# Tuning a nanobody against a Mucilaginibacter response regulator domain

The target is a response regulatory domain-containing protein from Mucilaginibacter, possibly one domain of a longer chain: MEPINILAIGTNTEILPVILRLLNNKPGWQATGASSLTEALAFGSDQKFDLVLIGGGIDNNETLIIKESFIGTPIAIHYGGGSGLLYAEVYQALNIMPE

The starting binder is a 118-residue nanobody: EVQLQESGGGLVQAGGSLRLSCAASGSISRFNGMGWYRQAPGKQREVVAVIISSGITFYVDSVKGRFTISRDNAKNTVYLQMNSLKPEDTAVYYCNVLHGAGGGRDEWGKGTLVTVSS

Predicted starting complex, target first:
């Protein structure tokens, strides 16, 4: 069974690795981290993702660029909080049942 | 289906300027974002500049203040004005649509070579 591929985007170099570890802890999920819009656009041109997760440090204009760059891919915005909120945001964006 | 053709490359001395053009034909959607990318020999292709349907632009840090992306809807063409060119700008430049729904872009054109001599 292929993993669910998640692109997690955030500019905070202390928080992004935590987000990646949390996402990768779920069986069947595989997270790739982009610490800038430039990096996110590069990943988007090279591979497919099942979800784009937008985290801290991404402003409104950058979010609009991401939305147009990943048209057809669900987008979740992580508002902060613990791992439970993160997983809920992913489940909701993917339209799948929580574990 | 969309067809994109890059042009405007050439040899230019450092400090010089070039304007690249990306002419679109077929079923191009100007509502989707467009981008300029570049690839130097032996390196990965990188984004240079983006313009989305609303007119919002993005530039990689190394070209900010020097490069300008623009769109002429009447001519169905996207431009990259490159000023204050540096040897590190030497690359094959490509244009493409931004959206990669479900993955990467389908096709890349031949590009247009920009060579900046010192």
């Amino acid at each position: 069974m292929e993993p669910i591929n998640i692109l997690a985007i955030g500019t905070n170099t202390e928080i992004l690795p935590v987000i990646l570890r949390l996402l990768n802890n779920k069986p069947g999920w595989q997270a790739t981290g982009a610490s800038s819009l430039t990096e996110a656009l590069a990943f988007g041109s090279d591979q497919k993702f099942d979800l784009v997760l937008i985290g801290g440090g991404i402003d409104n204009n950058e979010t609009l660029i991401i939305k147009e760059s990943f048209i057809g891919t669900p987008i979740a915005i992580h508002y902060g909080g613990g791992s439970g909120l993160l997983y809920a945001e992913v489940y909701q964006a993917l339209n799948i049942m929580p574990e | 289906e969309v067809q994109l053709q890059e042009s405007g490359g050439g040899l230019v001395q450092a400090g010089g300027s070039l304007r690249l053009s990306c002419a679109a034909s077929g079923s191009i959607s100007r509502f989707n974002g467009m981008g300029w990318y570049r690839q130097a020999p032996g390196k990965q292709r990188e984004v240079v500049a983006v313009i989305i349907s609303s007119g919002i632009t993005f530039y990689v840090d190394s070209v900010k203040g020097r490069f300008t992306i623009s769109r002429d809807n009447a001519k169905n063409t996207v431009y990259l004005q490159m000023n204050s060119l540096k040897p590190e700008d030497t690359a094959v430049y490509y244009c493409n649509v931004l959206h990669g729904a479900g993955g990467g872009r389908d096709e890349w054109g031949k590009g247009t070579l920009v060579t900046v001599s010192s």

The site on the target spans two helical stretches, Leu37 to Ser45 and Asn61 to Ser69, with loop residues such as Lys48 and Ile71 alongside. It mixes hydrophobic side chains with polar ones, including the acidic Glu68. Residues are numbered sequentially along each chain, not by an antibody scheme.

All structures and binding changes here come from a computational model judging predicted interfaces, and none is measured. Each round makes substitutions in the binder and compares the result with the parent, the best design so far.

## Round 1: What does Ile56Leu/Asp106Gln do?

Prediction: The pair is advantageous and becomes the parent.

In CDR2, Leu56 rests against the target's Asn61, Leu64 and Ile65, just as isoleucine does. Position 106, in CDR3, has no lasting contact as either residue. Leucine's different branching may fit better, or losing a negative charge may help, but the contacts cannot assign the credit.

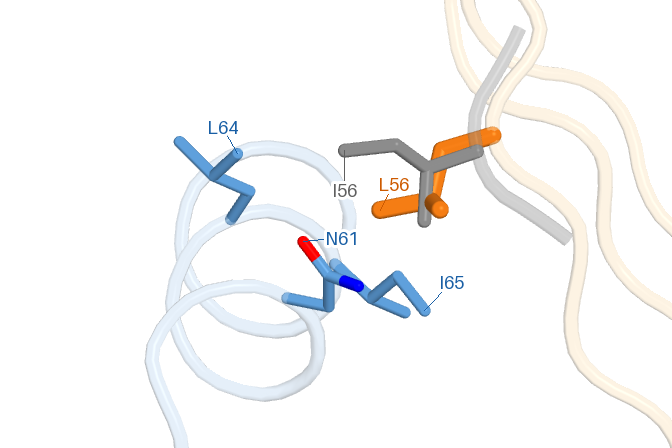
Ile56Leu beside Asn61, Leu64 and Ile65, with the old side chain in gray, the new one in orange and target residues in blue. Throughout, dashed lines are the polar contacts of just the one model drawn; a bond that most other predictions lack is treated as absent in the text.

## Round 2: How does Leu56Phe/Gly102Glu fare?

Prediction: Binding is weaker, so the parent stays.

Phe56 keeps the target's Asn61 and Ile65 but loses Leu64, suggesting that a flat ring follows this surface less well than leucine. In CDR3, Gly102 grazes the target's Lys48, while Glu102 forms no stable contact despite its complementary charge. Either substitution could be responsible.

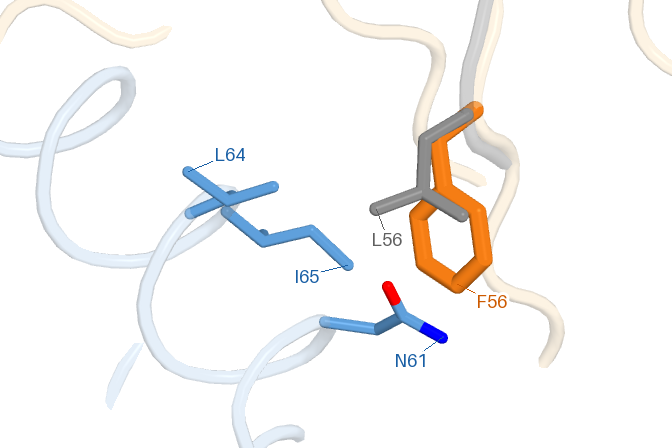
Leu56Phe with the target's Asn61, Leu64 and Ile65.

## Round 3: What comes of Phe58Tyr/Gly102Ser?

Prediction: The pair is tolerated, with binding about level, and is not carried forward.

Phe58, in CDR2, lies against the target's Leu37, Thr38, Leu41 and Ile65. Tyrosine preserves this packing and adds hydrogen bonds to the side chain and backbone of Thr38. Ser102 brushes the target's Ile71 instead of Lys48. The new bonds bring no net gain, perhaps because they only repay the cost of taking polar groups away from water.

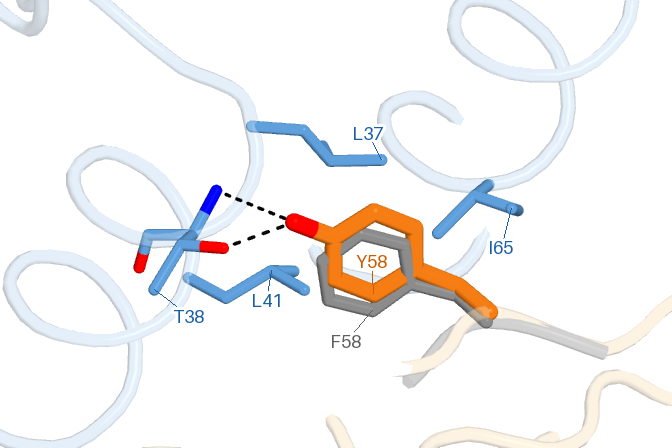
Phe58Tyr with the target's Leu37, Thr38, Leu41 and Ile65.

## Round 4: Where does Leu56Gln/Ala101Glu lead?

Prediction: The combination is damaging and is dropped.

Gln56 hydrogen-bonds to the target's Asn61 but gives up leucine's packing, including that on Leu64 and Ile65, and the binder shifts. Position 101, in CDR3, has no consistent contact before or after. Trading hydrophobic cover for a polar bond is a plausible cause, though the added charge may contribute.

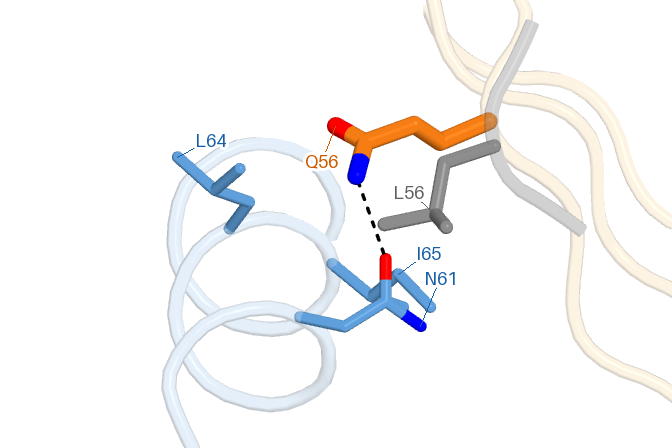
Leu56Gln with the target's Asn61, Leu64 and Ile65.

## Round 5: What is the effect of Ile52Val/Ser53Asp?

Prediction: Binding is far weaker, and the parent is kept.

In the parent's CDR2, Ile52 nestles against the target's Leu64, Ile65 and Glu68, while Ser53 hydrogen-bonds to Glu68 through both backbone and side chain. The variant has no reliable pose. Valine shortens a packing residue, and aspartate replaces a hydroxyl donor with a charge likely to repel Glu68, but this round cannot separate their effects.

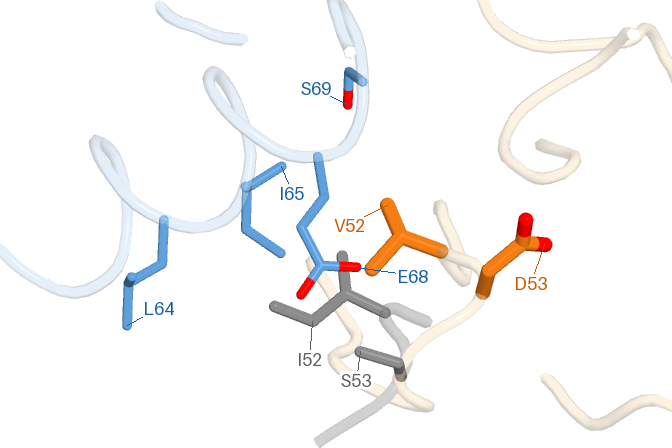
Ile52Val/Ser53Asp with the target's Leu64, Ile65, Glu68 and Ser69.

## Round 6: What does Phe58Trp change?

Prediction: Tryptophan is tolerated, with no clear difference in binding, so Phe58 stays.

The larger ring covers the same target residues: Leu37, Thr38, Leu41 and Ile65. In this parent there appears to be room for it, but the extra bulk finds no new partner.

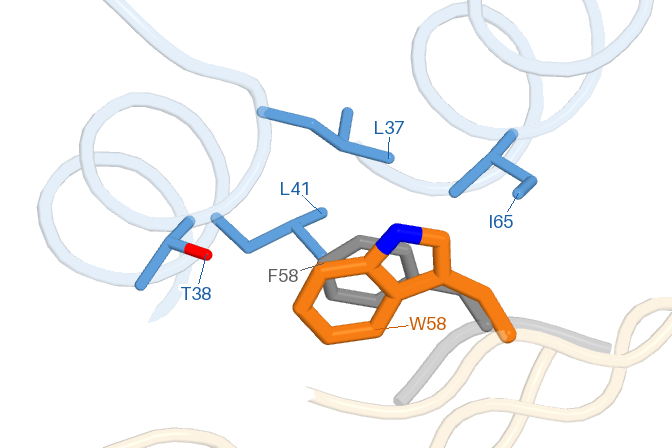
Phe58Trp with the target's Leu37, Thr38, Leu41 and Ile65.

## Round 7: How does Leu56Trp compare?

Prediction: This substitution is severely damaging and is rejected.

Leucine fits against the target's Asn61, Leu64 and Ile65, whereas with tryptophan the model cannot place the binder with confidence. Hydrophobicity alone is evidently not enough. The rigid double ring is probably too bulky for this spot, which would also fit the result with phenylalanine in round 2.

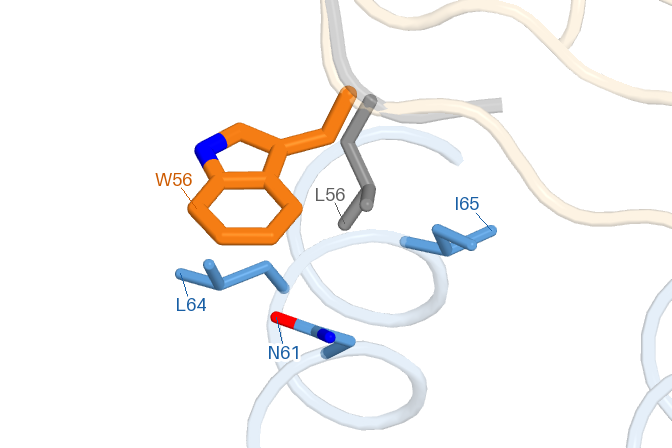
Leu56Trp with the target's Asn61, Leu64 and Ile65.

## Round 8: What does Ile52Val do alone?

Prediction: Binding is weaker, and Ile52 is retained.

Valine, one carbon shorter, still meets the target's Ile65 and Glu68 but no longer reaches Leu64, which probably explains the cost. The predicted loss is smaller than in round 5, so Ser53Asp appears to add damage of its own, at least alongside Val52.

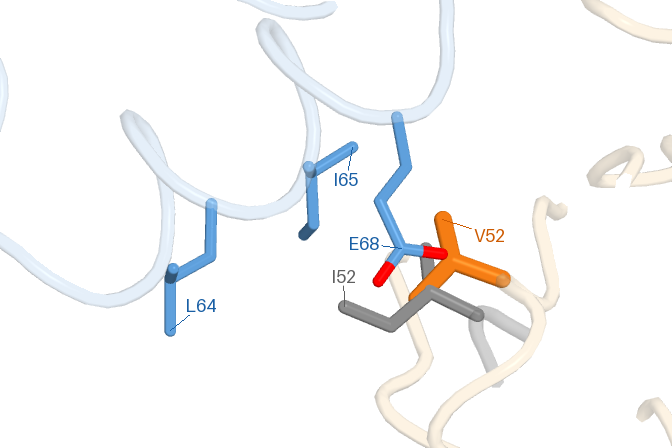
Ile52Val with the target's Leu64, Ile65 and Glu68.

## Round 9: What happens with Leu56Ala?

Prediction: Alanine is damaging, leaving the parent in place.

Its methyl group only skims the target's Asn61, and the packing on Leu64 and Ile65 disappears. With both alanine and tryptophan falling short, position 56 seems to need a side chain long enough to cover the helix yet compact enough to fit.

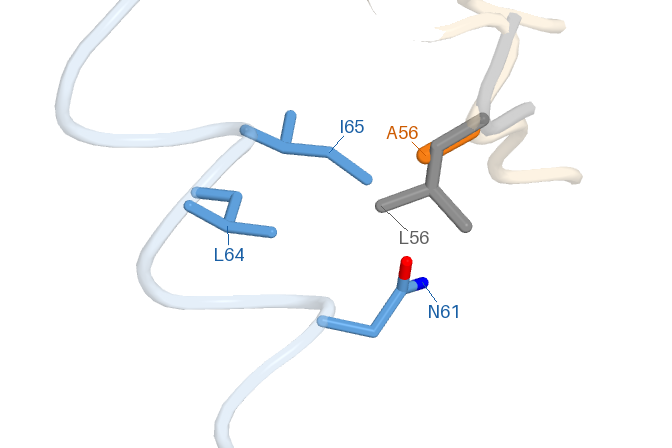
Leu56Ala with the target's Asn61, Leu64 and Ile65.

## Round 10: How does Ala101Asn play out?

Prediction: Binding is essentially unchanged, and the tolerated substitution is not adopted.

Ala101 has no regular partner. Asparagine leans on the target's Lys48 and Phe70 and hydrogen-bonds to Thr73 and the backbone of Phe49. The contacts do not explain the flat result, though ordering a flexible loop could cost as much as the new interactions return.

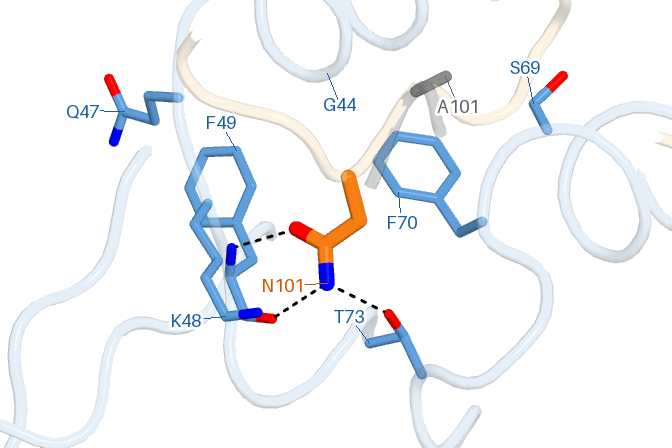
Ala101Asn among target residues including Lys48, Phe49, Phe70 and Thr73.

## Round 11: What follows from Gly100Arg?

Prediction: Arginine is advantageous, and this variant becomes the parent.

Gly100, in CDR3, makes a backbone hydrogen bond to the target's Ser69 in the starting design, but has no persistent contact going into this round. Arg100 has none either, and the binder's pose shifts. Direct contacts therefore do not account for the gain. Replacing glycine may restrict the loop's shape, or the positive charge may suit the acidic target.

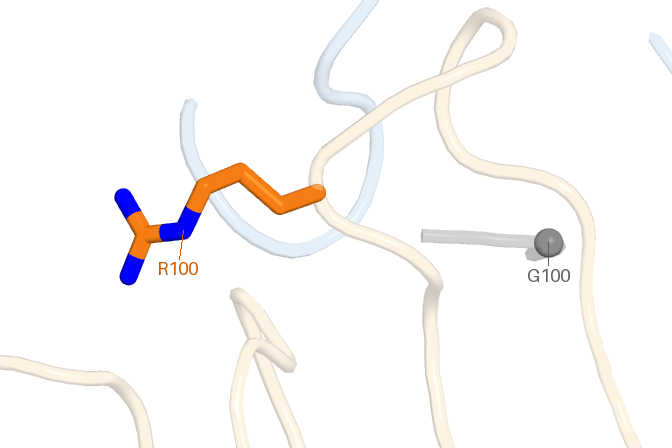
Gly100Arg with the old binder laid onto the new pose and no target residue close enough to draw.

## Round 12: How does Phe58Trp fare alongside Arg100?

Prediction: This time binding is weaker, so Phe58 remains.

Both rings again sit on the target's Leu37, Thr38, Leu41 and Ile65, so the contacts reveal no cause. The shifted pose may leave less room than in round 6. A substitution tolerated in one parent need not be tolerated in another.

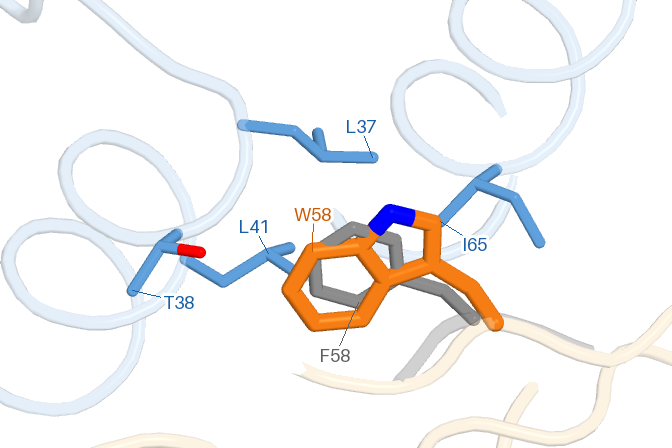
Phe58Trp in the Arg100 binder, with the target's Leu37, Thr38, Leu41 and Ile65.

## Round 13: What does Ile52Asn bring?

Prediction: Binding is much weaker, and the variant is discarded.

No dependable pose emerges. Asparagine is close to isoleucine in size but puts a polar amide where hydrocarbon meets the target's Leu64, Ile65 and Glu68. Taken with the milder valine result, this suggests that position 52 needs hydrophobic character as well as reach.

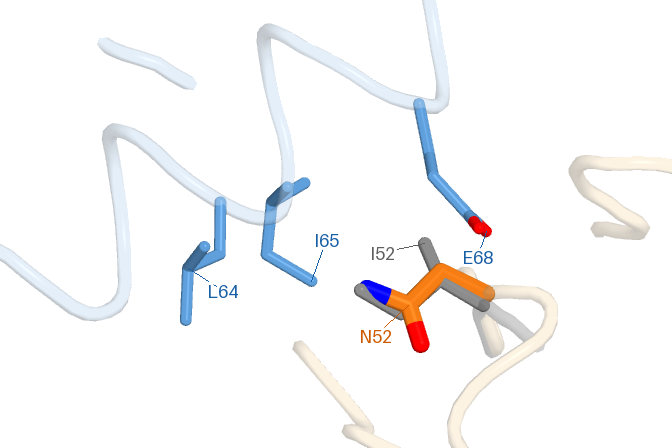
Ile52Asn laid onto the earlier design's pose, with the target's Leu64, Ile65 and Glu68.

## Round 14: What is the outcome of Phe58Ser?

Prediction: Serine is damaging and is not kept.

It hydrogen-bonds to the target's Thr38, but the ring's packing on Leu37, Thr38, Leu41 and Ile65 is gone and the binder adopts a different pose. Tyrosine bonds to Thr38 while keeping that packing and is tolerated in round 3, so the ring appears to matter more than the bond.

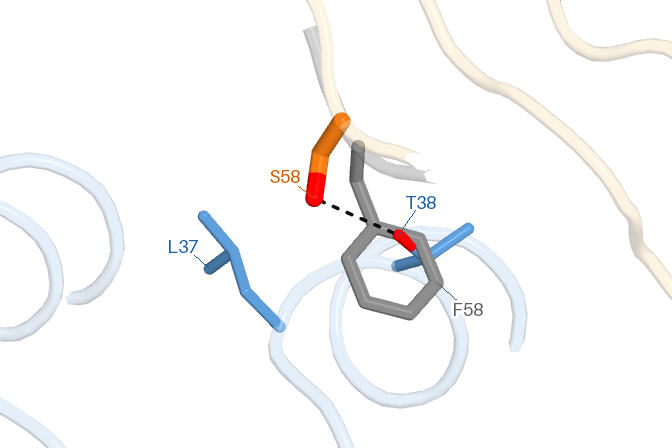
Phe58Ser with the old binder laid onto the new pose, near the target's Leu37 and Thr38.

## Round 15: What does Leu98Met do?

Prediction: Binding is stronger, making this the new parent.

Both residues at this CDR3 position press against the target's Ser69, so no new partner explains the improvement. Methionine is unbranched and more flexible, and may settle more closely against the end of the helix.

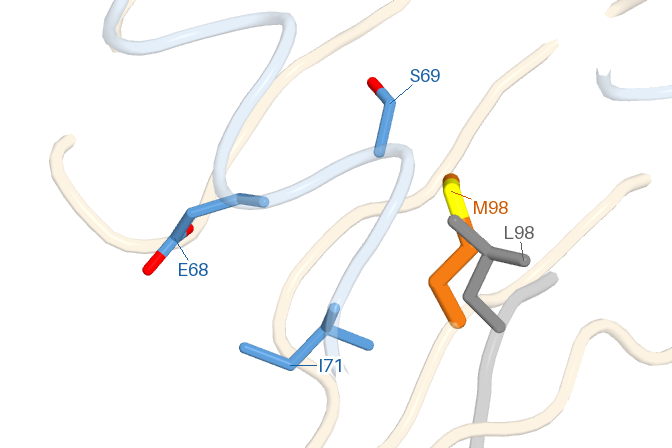
Leu98Met near the target's Glu68, Ser69 and Ile71.

## Round 16: How does Asn32Asp/Ile52Ala compare?

Prediction: The pair is heavily damaging, and the parent stands.

In the parent, Asn32 of CDR1 lies against the target's Glu68 and Ile71, and Ile52 against Leu64, Ile65 and Glu68. The variant cannot be positioned reliably. Alanine removes more of a side chain already sensitive to trimming, and aspartate brings negative charge toward Glu68. Either or both could be the cause.

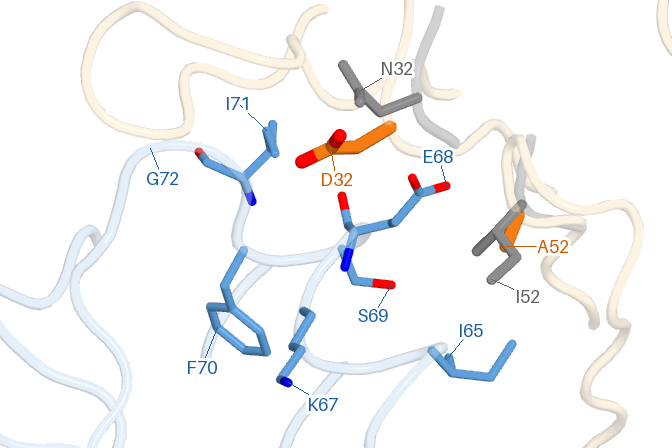
Asn32Asp/Ile52Ala laid onto the earlier design's pose, near target residues including Ile65, Glu68 and Ile71.

## The resulting design

The best design comes from round 15 and carries Ile56Leu/Leu98Met/Gly100Arg/Asp106Gln: EVQLQESGGGLVQAGGSLRLSCAASGSISRFNGMGWYRQAPGKQREVVAVIISSGLTFYVDSVKGRFTISRDNAKNTVYLQMNSLKPEDTAVYYCNVMHRAGGGRQEWGKGTLVTVSS

Its predicted binding is far stronger than the starting nanobody's, though the modelled interface is only moderately certain. In this structure Arg100 rests on the target's Ile71 and Gln106 hydrogen-bonds to the backbone of Gly44, contacts not seen when those substitutions first appear. The binder's framework also takes part: Val47 meets the target's Thr38 and Leu41, Tyr37 and Trp108 lie against Ser45, and Arg45 bonds to the Ser45 backbone.

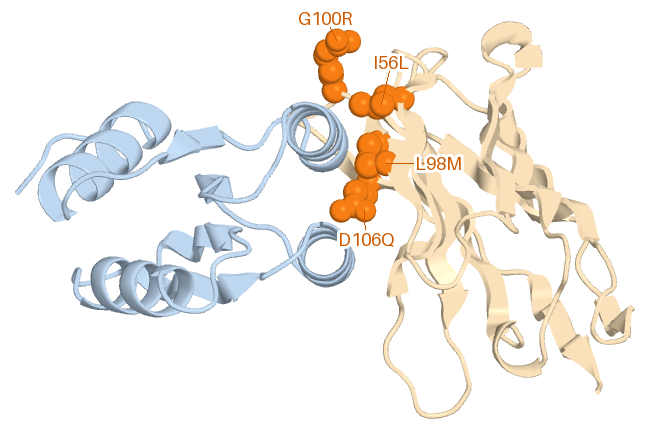
The final complex, with the target in pale blue, the binder in pale orange and side chains that differ from the start as orange spheres.

## What this target wants

The predictions favor a closely fitted hydrophobic CDR2. They prefer isoleucine at binder position 52 and a medium aliphatic residue such as leucine at 56, together covering the target's Leu64 and Ile65. At 58 they favor an aromatic ring over the target's Leu37, Thr38 and Leu41, with phenylalanine the safest choice and tryptophan dependent on the parent.

Around the target's Glu68, the better predicted designs keep the binder's Ser53 as a hydrogen-bond donor and Asn32 as a neutral neighbor. In CDR3 they favor methionine at 98 and arginine at 100, for reasons that remain uncertain. Gln106 accompanies a gain but is never tested alone.

The predictions argue against shrinking position 52, putting a very small residue or a bulky ring at 56, and exchanging CDR2 packing for polar contacts. Acidic residues near the target's Glu68 also look risky, although they are tried only in pairs. On this surface, extra hydrogen bonds bring no predicted gain by themselves, and a well-fitted hydrophobic side chain is the thing to preserve.